Mutating a minibinder against a YraN family protein

The target is a YraN family protein from Coriobacteriia: MADDLKTGDRMARAAMTTEPMAKKIAERYLASRGYEILARDWRCGGESVDIVAKDGDVAVLVDVAAGGGELGGEFAEVEAAADRLVRAAELFCDRFDIERGACRIDCLRFRLRDRDHATIRHYIGAGGVEPAC

The starting minibinder is: NPPPREPEKIEIDMRFDRATNTVTITERDRYADGRVEETTQTEPFVLVAPEQGYPGHIPIMEMKIEPDKVLILERNPRTGQYKPRGVRLPPPQ

Folding the sequences together gives this model.
Amino acid sequence: MADDLKTGDRMARAAMTTEPMAKKIAERYLASRGYEILARDWRCGGESVDIVAKDGDVAVLVDVAAGGGELGGEFAEVEAAADRLVRAAELFCDRFDIERGACRIDCLRFRLRDRDHATIRHYIGAGGVEPAC
Amino acid sequence: NPPPREPEKIEIDMRFDRATNTVTITERDRYADGRVEETTQTEPFVLVAPEQGYPGHIPIMEMKIEPDKVLILERNPRTGQYKPRGVRLPPPQ
């Protein structure tokens, strides 16, 4: 089928879809790195964030995705995810009276690369800190 | 002082060897100044049957990558490192 010939694109896109189990494992991974989990599935103003955590004095908004896929599409996907979280970071900082520079966006990507190869990629500070103005 | 900056990217690669029932785990911590710190270790692991019947939920993470393939990872509470518990595979033909 023609849809089967595009399975790689659908699988890469599906691989970026967050699953509840992936979020639970992401929390444990972050805790193992010394982060404190502050909130799960935080929502405000039509925005949503998979995990809100604290890394020292820095609030960290974390986008979580799991799945299979080739490494080549991950940069674009991570950039898009970080862009979606910029407004969420602004809303978070506004609501909790936090300086924007004390808030960071991270992406966590869990993948099964092939039958015998699995990876974790943690992108720290993926959204940058540049203010809109 | 405590360990300084977080890396800007952490890459963990796990390669499973079914012939020896081992996993090789490589971690690369990439820093903004271009420095990369890499460690590699090989540990035994257990292939997990693809369905119910195994006692309790051993893995911390199950990722459905393809319709019939799920990766299972468990965090070591002593070290905080993730290690594979298994890969759920389709039933044999």
């Amino acid at each position: 089928m023609a849809d089967d010939l595009k399975t790689g694109d659908r699988m890469a896109r599906a691989a970026m879809t967050t699953e509840p189990m992936a979020k639970k494992i992401a929390e444990r991974y972050l805790a193992s790195r010394g982060y404190e989990i502050l909130a799960r599935d935080w929502r405000c103003g039509g925005e949503s964030v998979d995990i809100v955590a604290k890394d020292g004095d820095v609030a960290v908004l974390v986008d979580v995705a799991a799945g299979g896929g080739e490494l080549g599409g991950e940069f674009a996907e991570v950039e898009a995810a970080a862009d979606r979280l910029v407004r969420a970071a602004e809303l978070f900082c506004d609501r909790f009276d936090i300086e924007r520079g004390a808030c960071r966006i991270d992406c966590l990507r869990f993948r099964l690369r092939d039958r015998d190869h699995a990876t974790i990629r943690h992108y720290i500070g993926a959204g940058g800190v540049e203010p809109a103005c | 002082n405590p360990p300084p900056r977080e890396p800007e990217k952490i890459e963990i690669d796990m390669r499973f060897d079914r012939a020896t029932n081992t996993v090789t785990i490589t971690e690369r911590d990439r820093y903004a100044d271009g420095r990369v710190e890499e460690t590699t270790q090989t540990e035994p692991f257990v292939l997990v049957a693809p369905e119910q019947g195994y006692p309790g939920h051993i893995p911390i993470m199950e990722m459905k990558i393809e319709p019939d393939k799920v990766l299972i990872l468990e965090r070591n509470p002593r070290t905080g490192q993730y290690k594979p518990r298994g890969v759920r595979l389709p039933p044999p033909q």

All structures and binding effects described here are predicted by computation, and none has been measured.

What happens with E27A, which removes the salt bridge between the binder's second strand and the target's R33? The predicted effect is strongly negative, and the binder can no longer be placed reliably on the target. Alanine has neither the charge nor the reach of glutamate, so the ion pair probably helps hold the binder in position. The starting design remains the template, the design on which each new mutation is made.

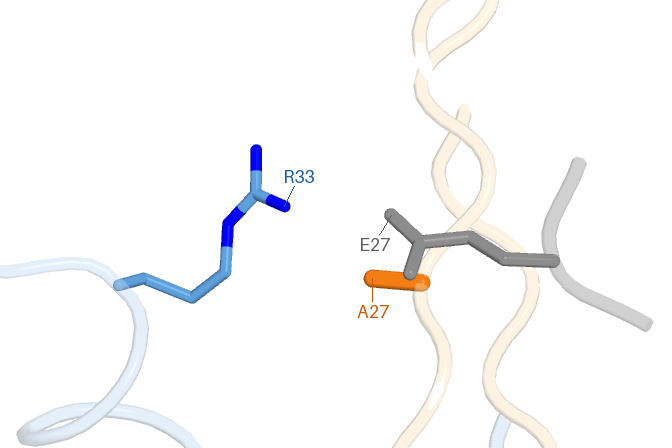
E27A beside target R33, with the old side chain in gray, the new one in orange and the target residue in blue. In every panel, a dashed line is a polar contact in that particular model; some don't hold up in repeat predictions, and the text doesn't count them.

How does I10L fare, given that I10, on the binder's first strand, shares a backbone hydrogen bond with target H122 and rests against target I124? It is far inferior by the score, and no dependable complex emerges. The two side chains are the same size, which suggests that shape matters: isoleucine branches next to the backbone, a feature that favors strands.

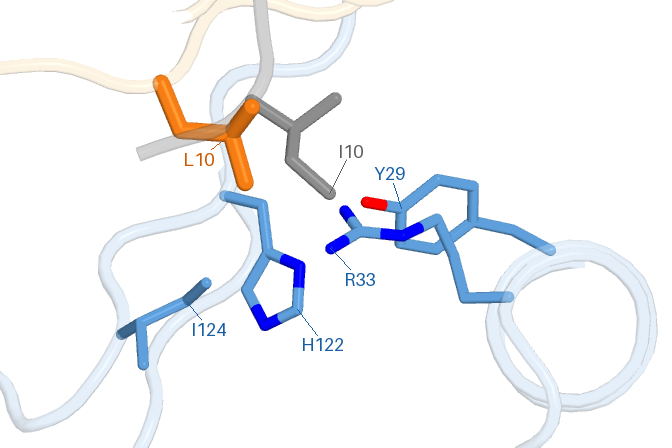
I10L with target Y29, R33, H122 and I124.

Further along that strand, D13 hydrogen-bonds to target H117 and forms a salt bridge with target R121. What does D13S do? It falls far below the template, leaving the binding mode uncertain. Serine can form hydrogen bonds, but it is short and neutral, and probably cannot serve both partners.

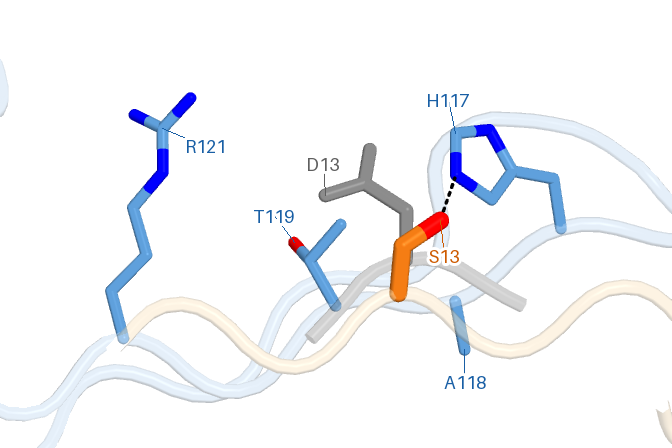
D13S with target H117, A118, T119 and R121.

What about I10Y, which puts an aromatic ring where isoleucine meets target I124? The predicted effect is large and negative, with no trustworthy arrangement of the two chains. Like leucine, tyrosine lacks the branch beside the backbone, and its bulk may add to the difficulty.

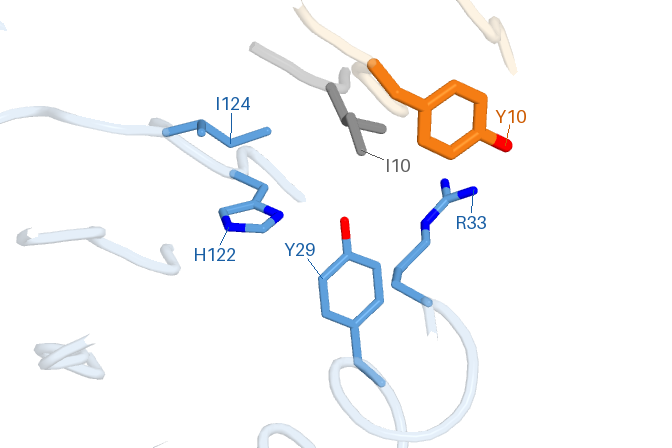
I10Y laid onto the template's pose, near target Y29, R33, H122 and I124.

R18, in a binder loop, forms a salt bridge with target D116. It also lies against target R115, despite their like charges, and hydrogen-bonds to that residue's backbone. How does R18V compare? By the score it is much inferior, and its position on the target is unresolved. A short hydrocarbon side chain can supply neither polar interaction, which likely explains the drop.

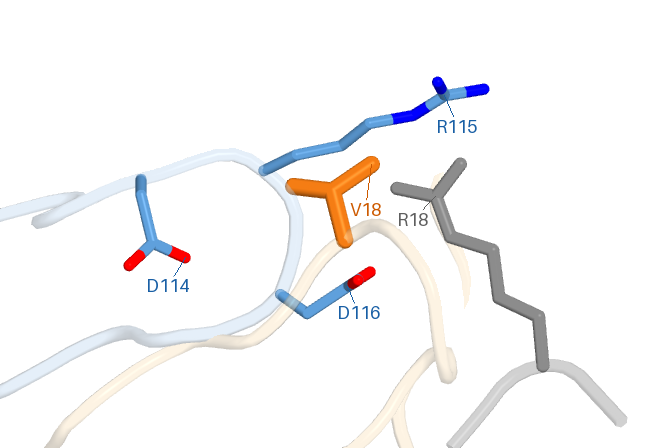
R18V laid onto the template's pose, near target D114, R115 and D116.

Does R15H matter, at a first-strand position that leans on target H117? The predicted effect is about neutral, and the template stays as it is. The binder shifts, but histidine still meets H117, so this contact does not seem to require arginine.

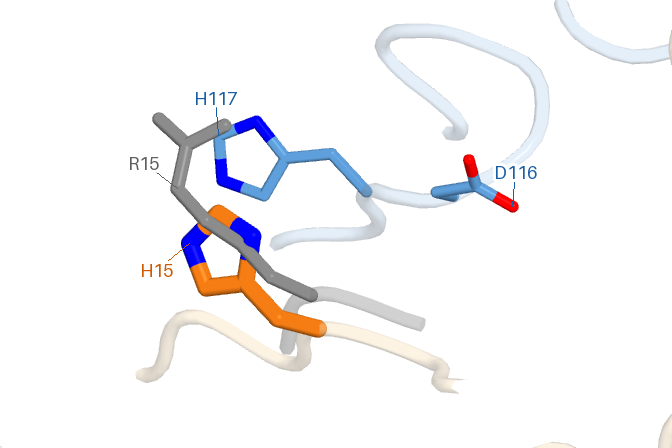
R15H with target D116 and H117.

On the binder's fourth strand, M63 only grazes target R111. What comes of M63Q? The result is inferior by the score. Glutamine finds no lasting partner, and the binder moves. Its D13 settles against target H117 and T119 but gives up the salt bridge with target R121, while its I12 loses a backbone hydrogen bond to that arginine. The cost may therefore be indirect.

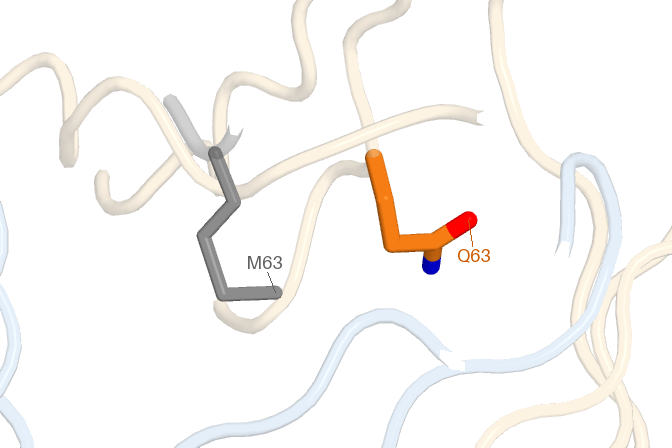
M63Q, with the template laid onto the new pose and no target residue near enough to draw.

How does R18K do, keeping the positive charge in the binder loop that contacts target R115 and D116? The predicted effect is strongly negative. The binder repositions, and lysine makes no consistent contact. Together with the valine result, this suggests that charge alone is insufficient and that arginine's broad, hydrogen-bonding tip matters.

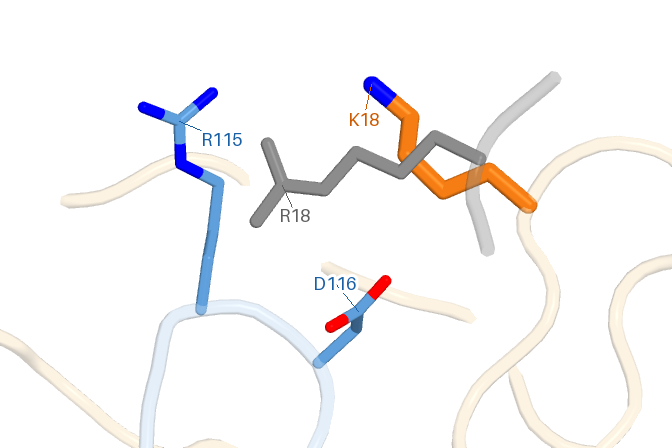
R18K with target R115 and D116.

What if D13E lengthens the binder's acid that links target H117 and R121? This step is inferior to the template. Glutamate keeps the hydrogen bond to H117 and lies against both it and target T119. In the shifted complex, however, the R121 salt bridge passes to binder E11, and binder I12 loses its backbone bond to R121. Considering serine too, aspartate appears to offer the best combination of charge and length.

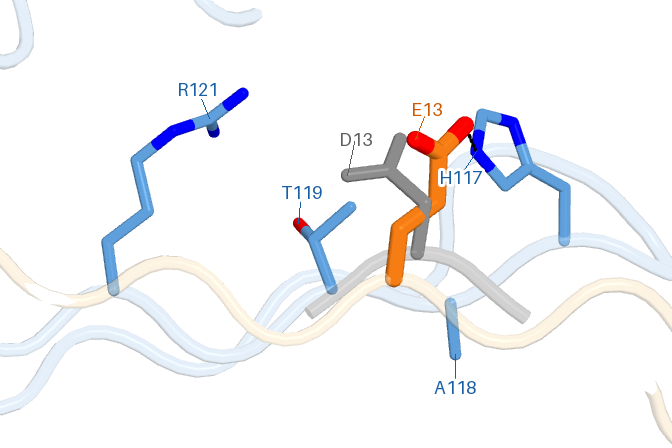
D13E with target H117, A118, T119 and R121.

R75, on the binder's fifth strand, has no stable contact with the target. Does R75L make a difference? The predicted effect is positive, and this variant becomes the template. The binder shifts, yet leucine has no regular partner either, so the contacts do not explain the gain.

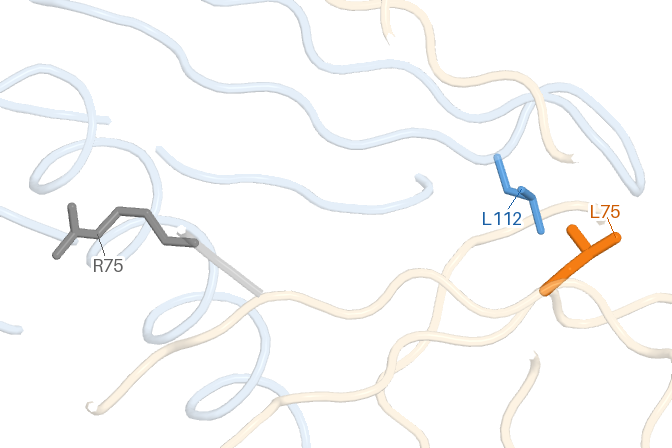
R75L near target L112, with the earlier binder laid onto the new pose.

Binder K9, on the first strand, rests on target Y123 close to the positive charge of target R121. What does reversing its charge with K9E do? The score is essentially unchanged, and the mutation is not kept. E9 retains the Y123 contact, and both it and binder E11 form salt bridges with R121. Meanwhile binder D13 loses its own bridge, and binder I12 loses its bond to R121 and its packing against target I120. The gains and losses plausibly cancel.

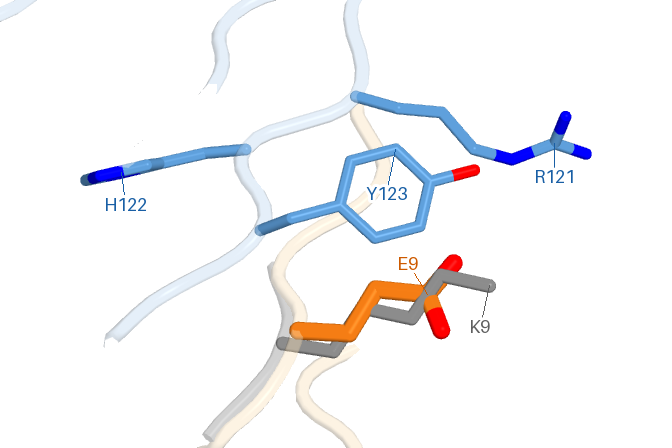
K9E with target R121, H122 and Y123.

And E11Y, replacing the first-strand glutamate that lies against target R121? It is far inferior by the score, with no reliable placement of the binder. An acid may suit the neighboring arginine even without a salt bridge, or the ring may simply be too bulky.

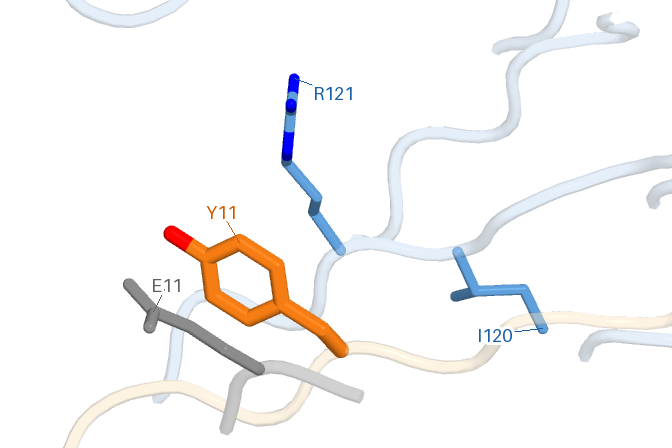
E11Y with target I120 and R121.

L73, on the binder's fifth strand, just brushes target I25. What follows from L73K? The predicted effect is sharply negative. Lysine makes no sustained contact, and the binder moves: its F16 leaves target A118, its I12 loses the bond to target R121, and its E11 takes over the salt bridge from D13. A charge at this hydrophobic position may disturb how the binder sits.

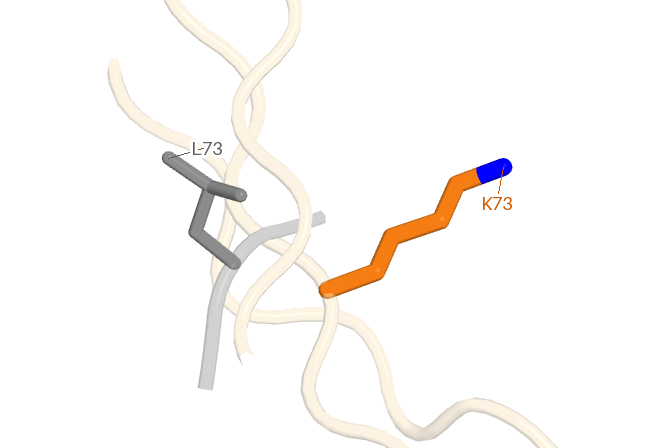
L73K, with the template laid onto the new pose and no target residue in drawing range.

On the first strand, binder F16 pairs with the backbone of target D116 and presses against both D116 and target A118. How does F16L turn out? It is far superior by the score and joins R75L in the template. Leucine keeps both D116 contacts but no longer reaches A118. As the binder resettles, its R18 packs against D116 and its I58 meets target R28 and S32 on a helix. Binder M14 loses its packing with target A118 and I120, and binder L71 leaves target I25. The smaller side chain may permit an orientation that engages the helix better.

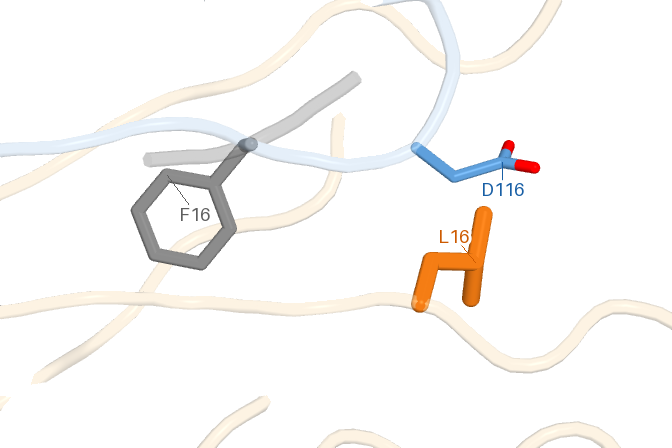
F16L beside target D116, with the earlier binder laid onto the new pose.

Binder I10 now touches target R33 as well as I124, while still pairing with the backbone of target H122. What does I10W do here? The predicted effect is heavily negative, and no credible complex forms. Tryptophan, like leucine and tyrosine, probably cannot reproduce the fit of isoleucine's compact, branched shape.

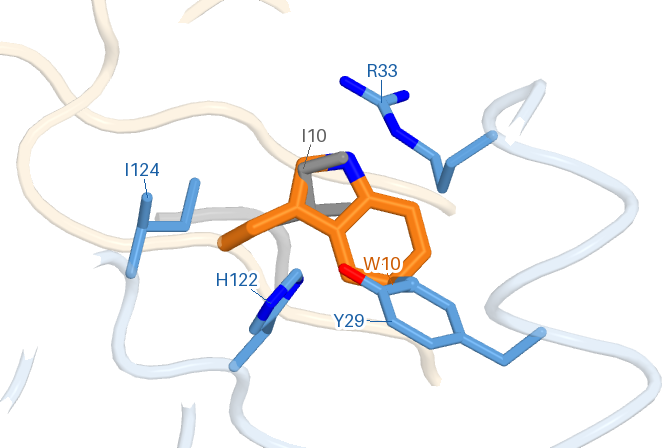
I10W with target Y29, R33, H122 and I124.

What happens when I58A trims the binder's fourth-strand side chain lying against target R28 and S32? The design ranks far below the template. Alanine has no firm contact, binder P59 and I60 lose target R28 and Y29 respectively, and the R121 salt bridge moves from binder D13 to E11. Binder M14 regains its earlier packing, evidently without making up the loss. I58 probably anchors this stretch to the helix.

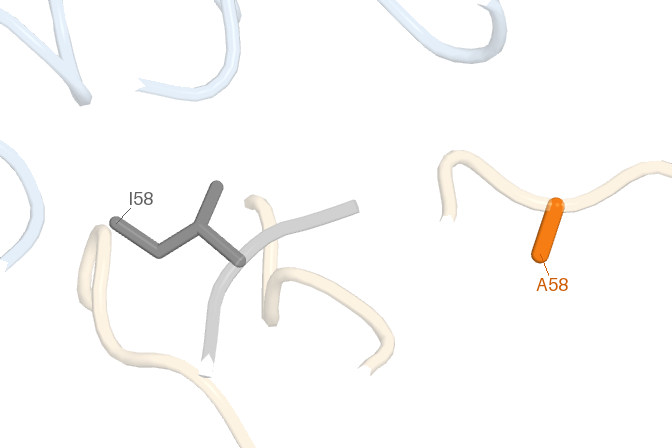
I58A, with the template laid onto the new pose and no target residue close enough to show.

Binder I65, also on the fourth strand, has no persistent target contact. How does I65L compare? It is much inferior by the score. Leucine has no steady partner either, but the complex shifts: binder I58 and P59 lose their helix contacts, while binder M14 packs against target A118 and I120 and binder M63 meets target I25. The altered branching may act through the binder's own sheet, though no direct contact accounts for it.

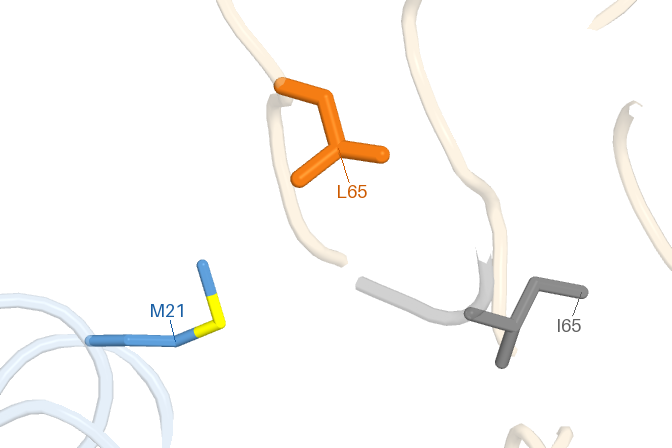
I65L near target M21, with the template laid onto the new pose.

The best design overall carries F16L and R75L, is far superior to the start by the score, and has a confidently predicted interface: NPPPREPEKIEIDMRLDRATNTVTITERDRYADGRVEETTQTEPFVLVAPEQGYPGHIPIMEMKIEPDKVLILELNPRTGQYKPRGVRLPPPQ

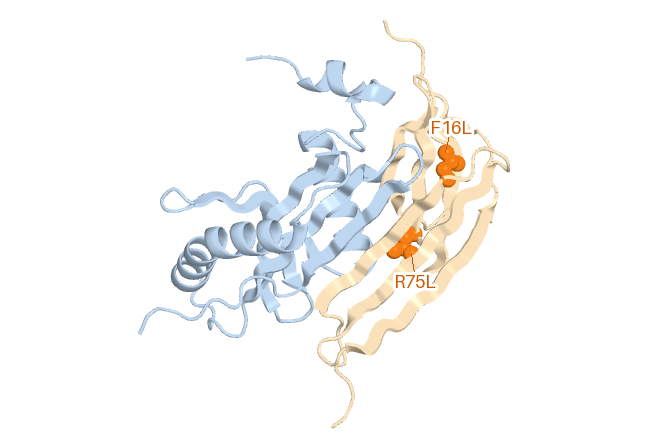
The whole final complex, with the target in pale blue, the binder in pale orange and the F16L and R75L side chains as orange spheres.

The predictions favor a binder that extends the target's sheet, with binder positions 8, 10, 12, 14 and 16 pairing through their backbones with target I124, H122, I120, A118 and D116. Along this strand they prefer isoleucine at 10, glutamate over tyrosine at 11, a short acid at 13 for target H117 and R121, and leucine over phenylalanine at 16. Salt bridges from binder R18 to target D116 and from binder E27 to target R33 appear to support the pairing.

They also favor hydrophobic side chains against the target's helix, where binder I58, P59 and I60 cover R28, Y29 and S32. In the final complex, binder L75 also reaches S32, while binder M61 and M63 lie against the target's sheet. Binder positions 9 and 15 tolerate the mutations tried. The changes to avoid, by these predictions, are aromatic rings at 10 or 11, loss of the charged partners at 13, 18 or 27, truncation at 58, and polar replacements at 63 or 73. Even conservative swaps deserve caution, since I10L, D13E, R18K and I65L all have negative predicted effects.